# Fitting a nanobody to primosomal replication protein N

The surface this nanobody covers on primosomal replication protein N centers on a loop bearing arginine, tyrosine and small polar side chains. Beside it, strands and a proline-containing loop present a mix of charged and nonpolar groups. All structures here are computed, and every verdict on binding comes from a predicted interface rather than a measurement.

Target sequence: MNASAGAVPVNQVTLEARLAARSDLRFTPAGVAALDFQLAHESMQVEASGERRVACELAAIALGPLAKDLSAVAVGAQLRCRGFLARRYRTGTSVALHVNEFELMEGN

Starting nanobody: QVQLVETGGGLVQPGGSLRLSCTASGYISVDAMDNWVRQAPGKGLEWLSGIEVDEGNTYYVDSVKGRFTISRDNAKNTLYLQMNSLQPDDTAVYFCAREEEGSYDYGFDYWGQGTQVTVSS

Here is the predicted structure of the unmutated complex.
Amino acid sequence: MNASAGAVPVNQVTLEARLAARSDLRFTPAGVAALDFQLAHESMQVEASGERRVACELAAIALGPLAKDLSAVAVGAQLRCRGFLARRYRTGTSVALHVNEFELMEGN
Amino acid sequence: QVQLVETGGGLVQPGGSLRLSCTASGYISVDAMDNWVRQAPGKGLEWLSGIEVDEGNTYYVDSVKGRFTISRDNAKNTLYLQMNSLQPDDTAVYFCAREEEGSYDYGFDYWGQGTQVTVSS
Repeated sequence: MNASAGAVPVNQVTLEARLAARSDLRFTPAGVAALDFQLAHESMQVEASGERRVACELAAIALGPLAKDLSAVAVGAQLRCRGFLARRYRTGTSVALHVNEFELMEGN
Repeated sequence: QVQLVETGGGLVQPGGSLRLSCTASGYISVDAMDNWVRQAPGKGLEWLSGIEVDEGNTYYVDSVKGRFTISRDNAKNTLYLQMNSLQPDDTAVYFCAREEEGSYDYGFDYWGQGTQVTVSS
């Protein structure tokens, strides 16, 4: 997303992944629903003029009504997630995908 | 609800060592960071070190690097701080504190009662 003068830097991620694990639904001190989960991704990518299989697991978090929606999704489900990267904690450098929308994917 | 209890504080001579422990009970999320924070007499809170419960990554404020070591025993839900080469200005109440993911603007979610460390001749 590009804005006018005083532009906000872009921080947008779209990832197709399997819901590999999720924690129990919890609530922040402000009363906002939160769900911690893991996304497992595999794909074929072109990098440095060659194809390679890539795989990773990524920590993710959802807040608000979306956390409640994800708490009902079965582990193993294929998802398309959108969100942004941010630190997991106030201290440290680990990042997570902060998911602000998702859709279930089904194979045919 | 989570309860945190520190032990291992005491009086030590300059150059000495102590190991602090913090045992957690109750519901415990692995998507959390455990921390050591201290408060010297008449001073504010000072964050010292943190460890990610799940991934085990560790972090330190510069002033304690090389002297203090944070660790966890996940089977016992126990957090440790090994403190070496202690000096009088390390005298403080030491707290363990836990931050669960998503609480960025509200500080730590759980605090222990603190344990006194006094470094003097």

Residues are numbered sequentially along each chain, not by an antibody scheme. Each round mutates the incumbent, the best nanobody so far.

## Round 1

The binder's Glu101, in CDR3, packs against target Ile61, Arg88 and Tyr89, forms a salt bridge with Arg88 and lies near the like-charged Asp36. Its backbone hydrogen-bonds to target Arg26. What does mutating glutamate 101 to tyrosine do?

Result: Predicted affinity falls sharply, and no reliable complex emerges. The ring may be too bulky for this enclosed position.

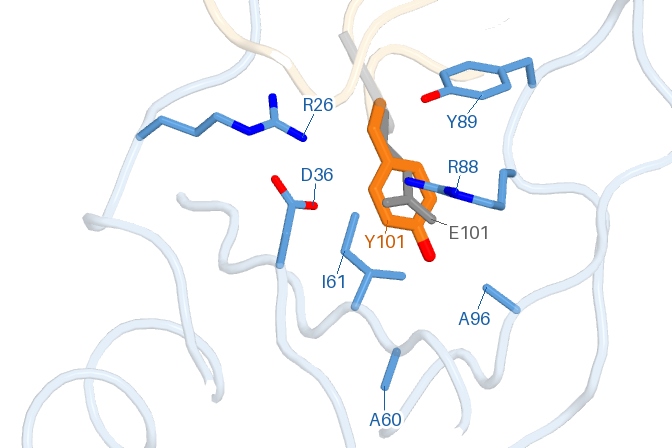
Glutamate 101 to tyrosine, with the old side chain gray, the new one orange, and target residues including Arg26, Asp36 and Arg88 blue. Throughout, dashed lines are the polar contacts of just the one model drawn; only those that persist from model to model count as bonds in the text.

## Round 2

In CDR1, the backbone of Ala32 hydrogen-bonds to target Tyr89. In CDR3, Glu99 rests against target Tyr89 and Arg90 and hydrogen-bonds to the latter's backbone. What follows from alanine 32 to serine, glutamate 99 to isoleucine and glutamate 101 to serine?

Result: Computed binding is about unchanged, and the incumbent stays. Both serines keep their backbone bonds, while Ile99 touches only target Arg90. Ser101 adds hydrogen bonds to target Arg26 and Asp36, and binder Asp54 pairs with target Arg88, perhaps offsetting the lost glutamate contacts.

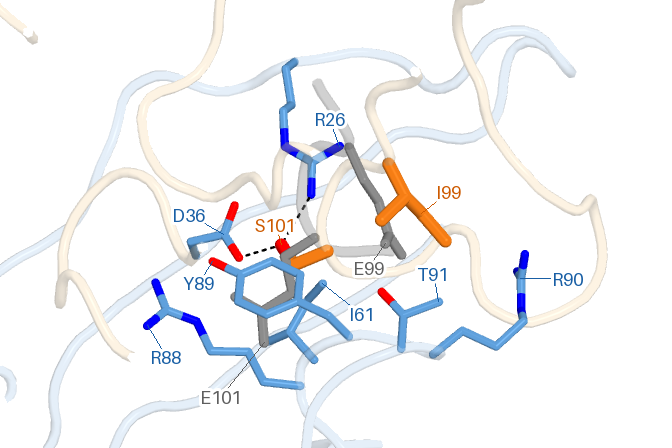
Glutamate 101 to serine and glutamate 99 to isoleucine, beside target Arg26, Asp36 and Arg90.

## Round 3

CDR3's Tyr104 lies against target Arg88 and His98, with its backbone bonded to Arg90. How does tyrosine 104 to asparagine fare alongside glutamate 99 to methionine and glutamate 101 to tyrosine?

Result: The calculation strongly disfavors the set and cannot place the binder with confidence. Tyr101, damaging alone, could be explanation enough.

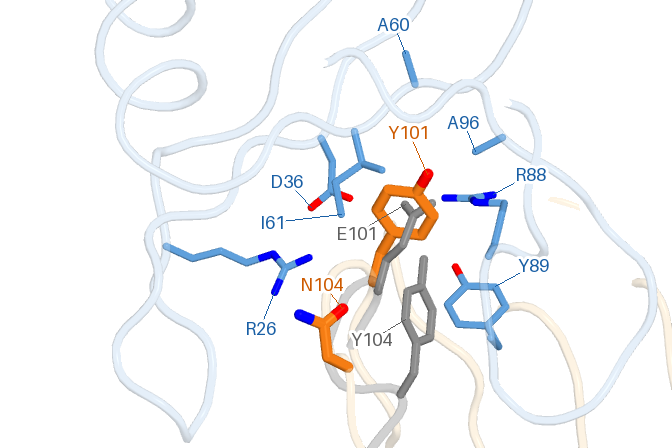
Glutamate 101 to tyrosine and tyrosine 104 to asparagine, overlaid on the earlier design's pose near target Ile61, Arg88 and Tyr89.

## Round 4

CDR2's Glu52 touches target Tyr89 and hydrogen-bonds to Ser94. CDR3's Tyr106 meets target Ala30, while CDR1's Tyr27 has no steady partner. What comes of tyrosine 27 to phenylalanine, glutamate 52 to glycine and tyrosine 106 to glutamine?

Result: Computed binding goes down steeply, leaving the pose uncertain. Glycine may give up a hold on the target loop, though no mutation is isolated.

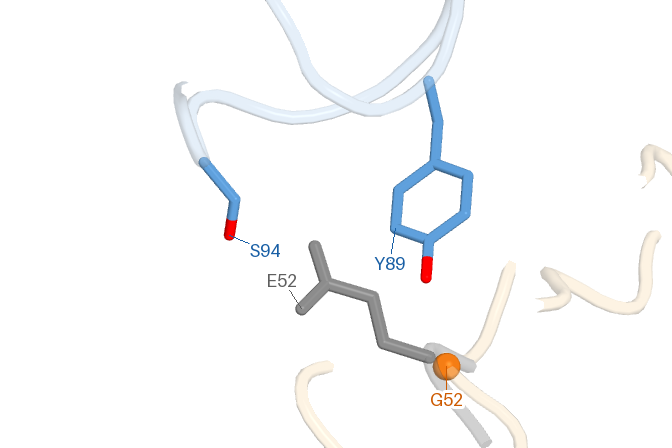
Glutamate 52 to glycine, beside target Tyr89 and Ser94.

## Round 5

Gly102 in CDR3 only grazes target Arg26, Thr28 and Ile61. What happens with glycine 102 to valine, alanine 32 to isoleucine and glutamate 99 to isoleucine?

Result: The variant is predicted to bind far more weakly, with no dependable placement. Ile99 is tolerated in round 2, so crowding at 32 or 102 seems the likelier cause.

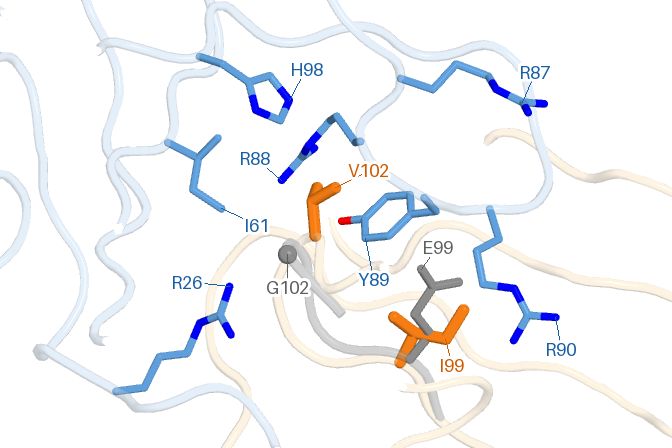
Glycine 102 to valine and glutamate 99 to isoleucine, overlaid on the earlier design's pose near target Arg26, Ile61 and Arg90.

## Round 6

CDR2's Tyr59 covers target Gly92 and hydrogen-bonds to the Thr93 backbone, and CDR3's Ser103 brushes target Pro29. What do alanine 32 to glutamate, tyrosine 59 to glutamine and serine 103 to tyrosine do together?

Result: Predicted affinity decreases greatly, and the complex is unresolved. Either added bulk or the missing Tyr59 ring could be responsible.

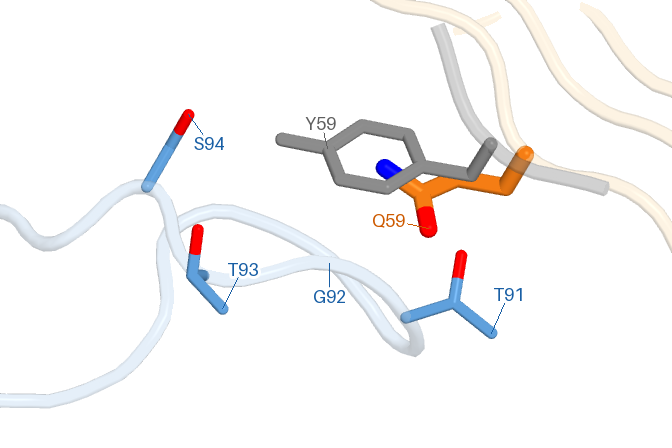
Tyrosine 59 to glutamine, beside target Gly92 and Thr93.

## Round 7

Binder Ala32 holds target Tyr89 through its backbone. Does alanine 32 to phenylalanine alone make a difference?

Result: Computed binding goes down. The backbone bond survives, so the contacts do not explain the loss, though a large ring may be hard to accommodate.

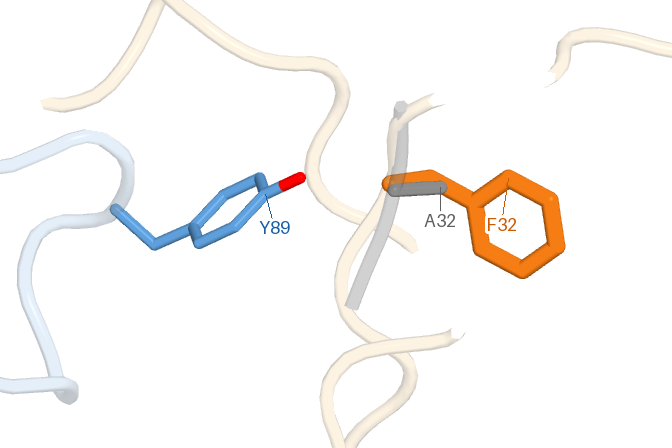
Alanine 32 to phenylalanine, beside target Tyr89.

## Round 8

Binder Glu99 lies against target Tyr89 and Arg90. What is the effect of glutamate 99 to tyrosine?

Result: Predicted affinity falls a long way, with no trustworthy pose. Since isoleucine is tolerated in round 2, ring size is a likelier problem than lost charge.

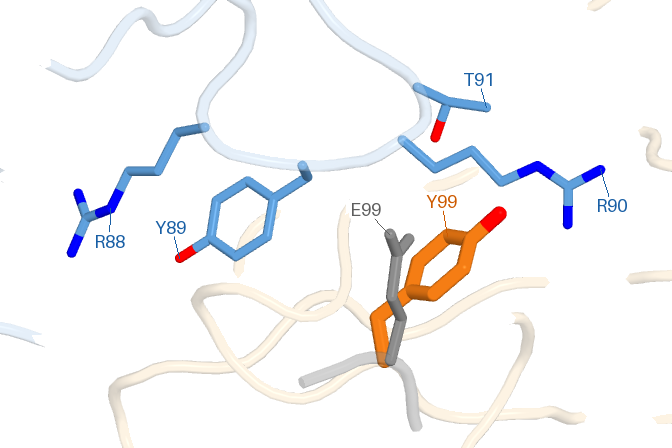
Glutamate 99 to tyrosine, beside target Tyr89 and Arg90.

## Round 9

Met33 in CDR1 nestles against target Tyr89 and Thr91. How does methionine 33 to glycine fare?

Result: It is heavily disfavored by the calculation, which settles on no clear arrangement. Glycine probably removes useful nonpolar packing and may loosen CDR1.

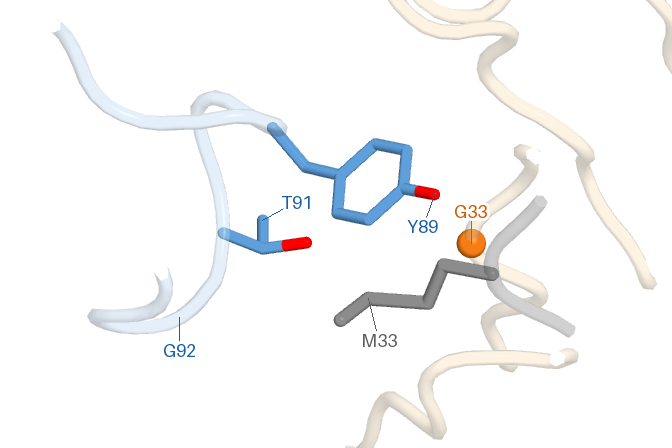
Methionine 33 to glycine, beside target Tyr89, Thr91 and Gly92.

## Round 10

Binder Glu101 and Tyr104 both contact target Arg88, and binder Tyr106 touches target Ala30. What follows from glutamate 101 to lysine, tyrosine 104 to threonine and tyrosine 106 to lysine?

Result: Computed binding goes far down, and the binder's position becomes doubtful. The target's arginines plausibly repel the lysines, but the individual effects cannot be separated.

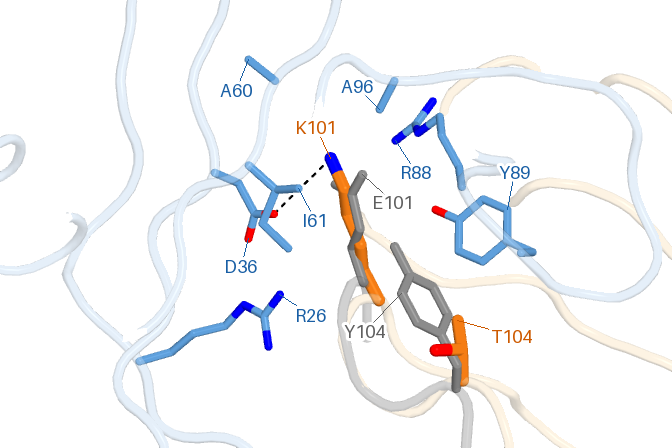
Glutamate 101 to lysine and tyrosine 104 to threonine, near target Arg26, Asp36 and Arg88.

## Round 11

CDR1's Asp31 forms a salt bridge with target Arg88 and presses against target Asp36. What does aspartate 31 to serine do?

Result: Predicted affinity rises, making this the incumbent. Ser31 hydrogen-bonds to target Asp36, and binder Asp54 bridges to target Arg88, although binder Met33 loses its packing with target Thr91. Replacing repulsion between acids with a hydrogen bond likely explains the gain.

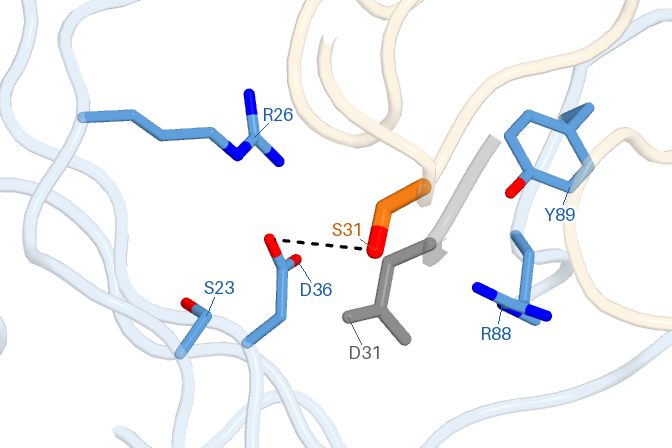
Aspartate 31 to serine, near target Asp36 and Arg88.

## Round 12

Asn35 in CDR1 hydrogen-bonds to target Thr91. What happens with asparagine 35 to arginine?

Result: The variant is predicted to bind more weakly. Arg35 keeps the bond but approaches the positive target Arg90, and binder Tyr59 and Tyr104 lose contact with target Thr93 and His98, respectively. Bulk and repulsion may outweigh new salt bridges elsewhere.

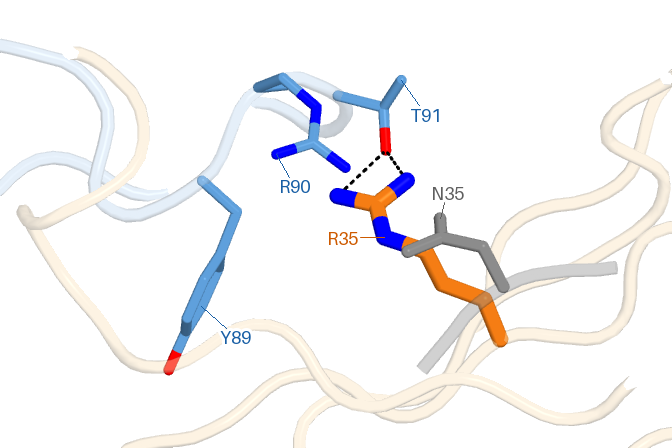
Asparagine 35 to arginine, beside target Arg90 and Thr91.

## Round 13

With the same bond to target Thr91 in place, how does asparagine 35 to histidine compare with the incumbent?

Result: Predicted affinity decreases. His35 scarcely reaches target Thr91, and despite gains elsewhere, binder Tyr59 and Tyr104 lose the same contacts as before. Larger residues here seem to shift the interface.

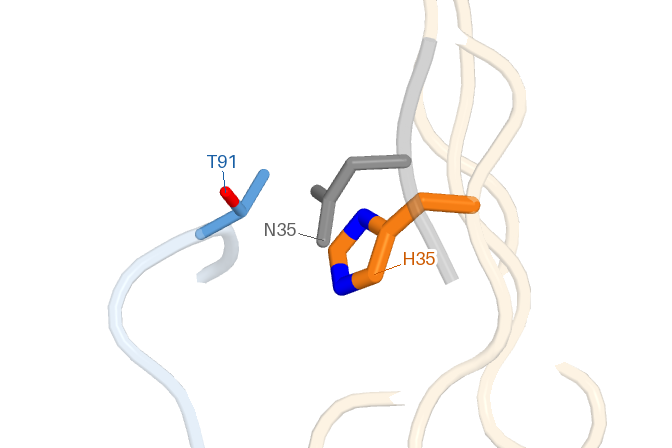
Asparagine 35 to histidine, beside target Thr91.

## Round 14

CDR2's Asp54 now pairs with target Arg88. Binder Ala32 still bonds to target Tyr89, and binder Ser103 skims target Thr28 and Pro29. What comes of alanine 32 to aspartate, aspartate 54 to isoleucine and serine 103 to glutamine?

Result: Computed binding goes down sharply, without a credible complex. Losing the salt bridge may contribute, as may enlarging residue 32.

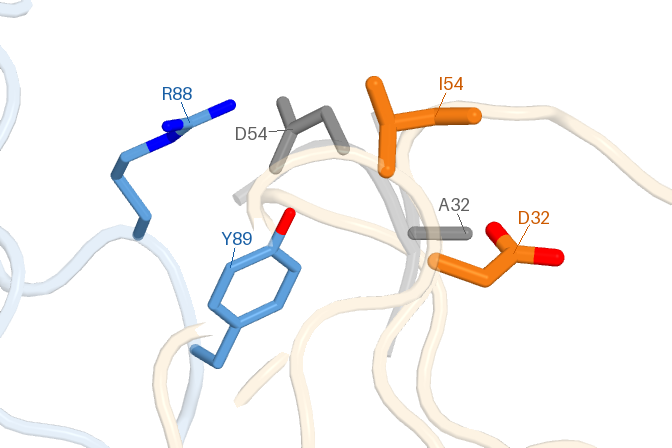
Aspartate 54 to isoleucine and alanine 32 to aspartate, beside target Arg88 and Tyr89.

## Round 15

Binder Glu99 retains its contacts with target Tyr89 and Arg90. What does glutamate 99 to tyrosine do now that the binder carries Ser31?

Result: Again the calculation strongly disfavors it and yields no secure pose. The ring seems to fit poorly in either background.

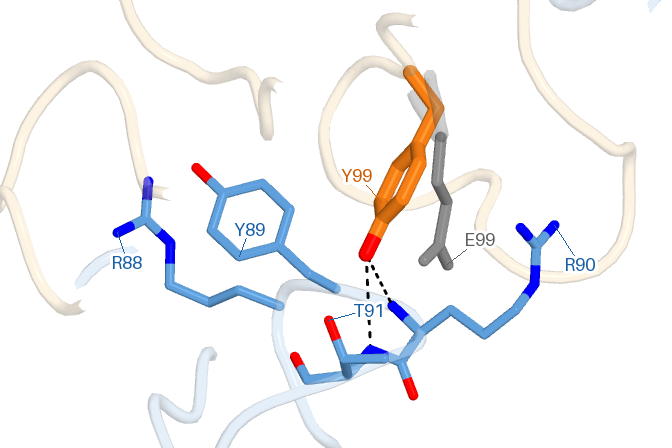
Glutamate 99 to tyrosine, near target Arg88, Tyr89 and Arg90.

## Round 16

Asp109 in CDR3 leans on target Pro29. What is the effect of aspartate 109 to valine?

Result: Predicted affinity holds roughly level, and the mutation is not kept. Val109 also meets the proline, suggesting that this contact needs no charge. Binder Tyr106 gains packing with target Ala30, while binder Asn35 loses its hydrogen bond and Tyr59 its packing with target Thr93.

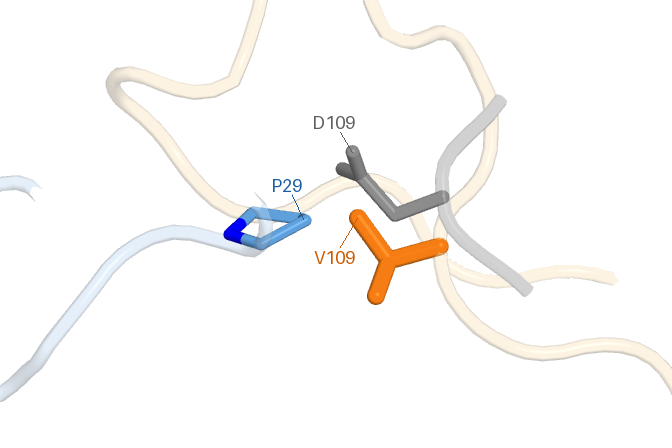
Aspartate 109 to valine, beside target Pro29.

## Round 17

CDR1's Ser29 lightly touches target Arg26 and Asp36, CDR2's Glu55 grazes target Arg88, and CDR3's Asp105 has no lasting contact. How do serine 29 to threonine, glutamate 55 to serine and aspartate 105 to tyrosine fare?

Result: The variant is predicted to bind more tightly, and all three mutations carry forward. Thr29 packs against target Arg26 and Tyr105 against target Pro29, while Ser55 has no steady partner. Added packing at underused positions may be the reason, but no single mutation can be credited.

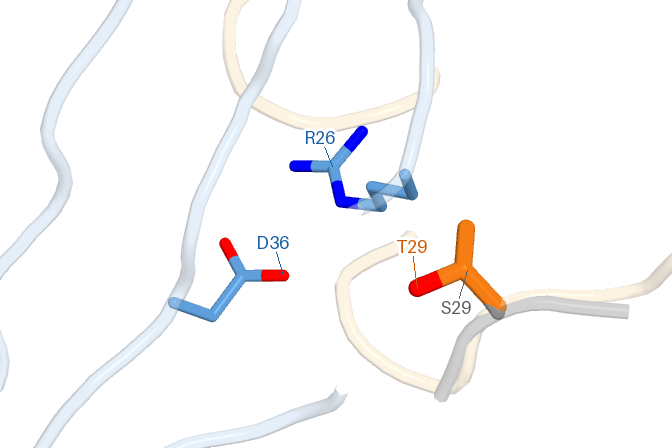
Serine 29 to threonine, beside target Arg26 and Asp36.

## Round 18

Binder Tyr104 now rests on target Leu63 and His98, hydrogen-bonding to the latter. CDR3's Tyr110 touches target Pro29, and binder Glu52 still engages target Tyr89 and Ser94. What follows from glutamate 52 to aspartate, tyrosine 104 to histidine and tyrosine 110 to arginine?

Result: Predicted affinity falls steeply, and no convincing placement remains. Aspartate may be too short to reach its partners, and arginine may suit this basic surface poorly.

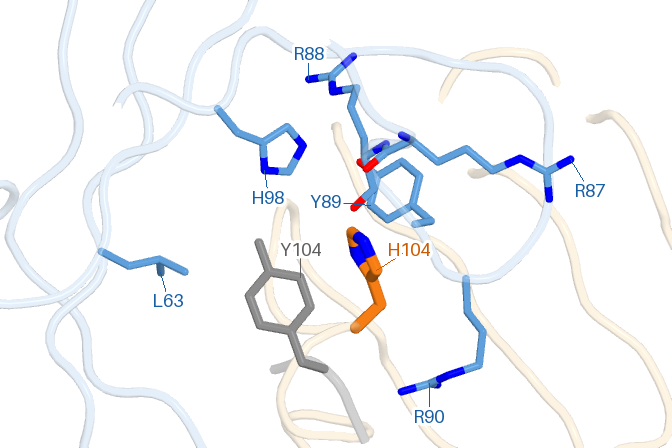
Tyrosine 104 to histidine, near target Leu63 and His98.

## Round 19

The incumbent's Tyr104 keeps its contacts with target Leu63 and His98. What does tyrosine 104 to proline do?

Result: Computed binding goes up, and the variant becomes the incumbent. Pro104 makes no steady target contact, but binder Tyr106 now hydrogen-bonds to the backbone of target Arg87 and packs against Arg87 and Tyr89. Binder Phe108 loses its packing with target Thr91. Proline may reshape CDR3 to position Tyr106, so losing Tyr104 need not be what hurts earlier variants.

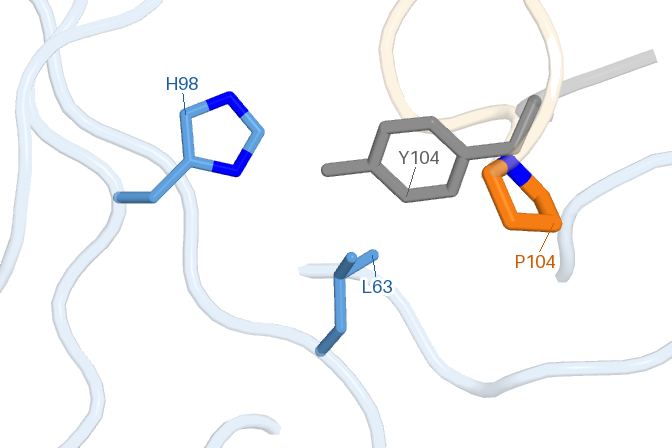
Tyrosine 104 to proline, near target Leu63 and His98.

## What this target wants

The best design comes from round 19 and is predicted to bind far more tightly than the start. It carries serine 29 to threonine, aspartate 31 to serine, glutamate 55 to serine, tyrosine 104 to proline and aspartate 105 to tyrosine.

Final nanobody: QVQLVETGGGLVQPGGSLRLSCTASGYITVSAMDNWVRQAPGKGLEWLSGIEVDSGNTYYVDSVKGRFTISRDNAKNTLYLQMNSLQPDDTAVYFCAREEEGSPYYGFDYWGQGTQVTVSS

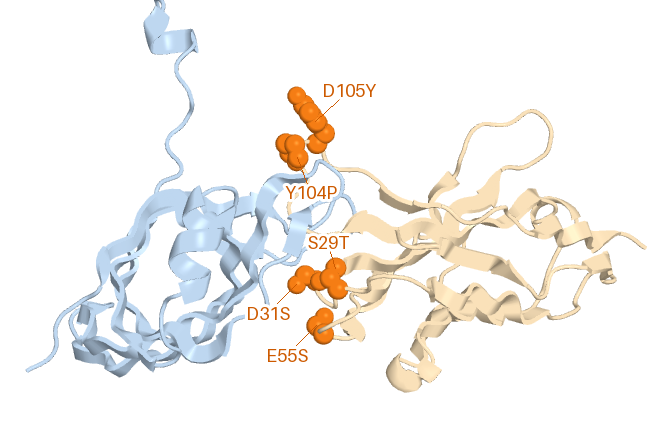
The final complex, with the target pale blue, the binder pale orange and side chains that differ from the start as orange spheres.

The predictions favor a binder that surrounds the target loop from Arg88 to Ser94. Binder acids at 52, 54 and 101 pair with target Arg88, while binder Met33, Glu99 and Tyr106 pack around target Tyr89. The binder's compact, polar Asn35 and framework Trp47 hold target Thr91, and its Tyr59 covers target Gly92.

Near target Asp36, the calculation prefers a small, neutral hydrogen-bonding residue at binder position 31 to an acid. It also favors proline at 104 and, as part of a combined change, extra packing against target Arg26 and Pro29.

The predictions argue against aromatic rings at binder positions 32, 99 and 101, larger residues at 35, and glycine at 33. Added positive charge also looks unfavorable, though that evidence comes mostly from combined mutations.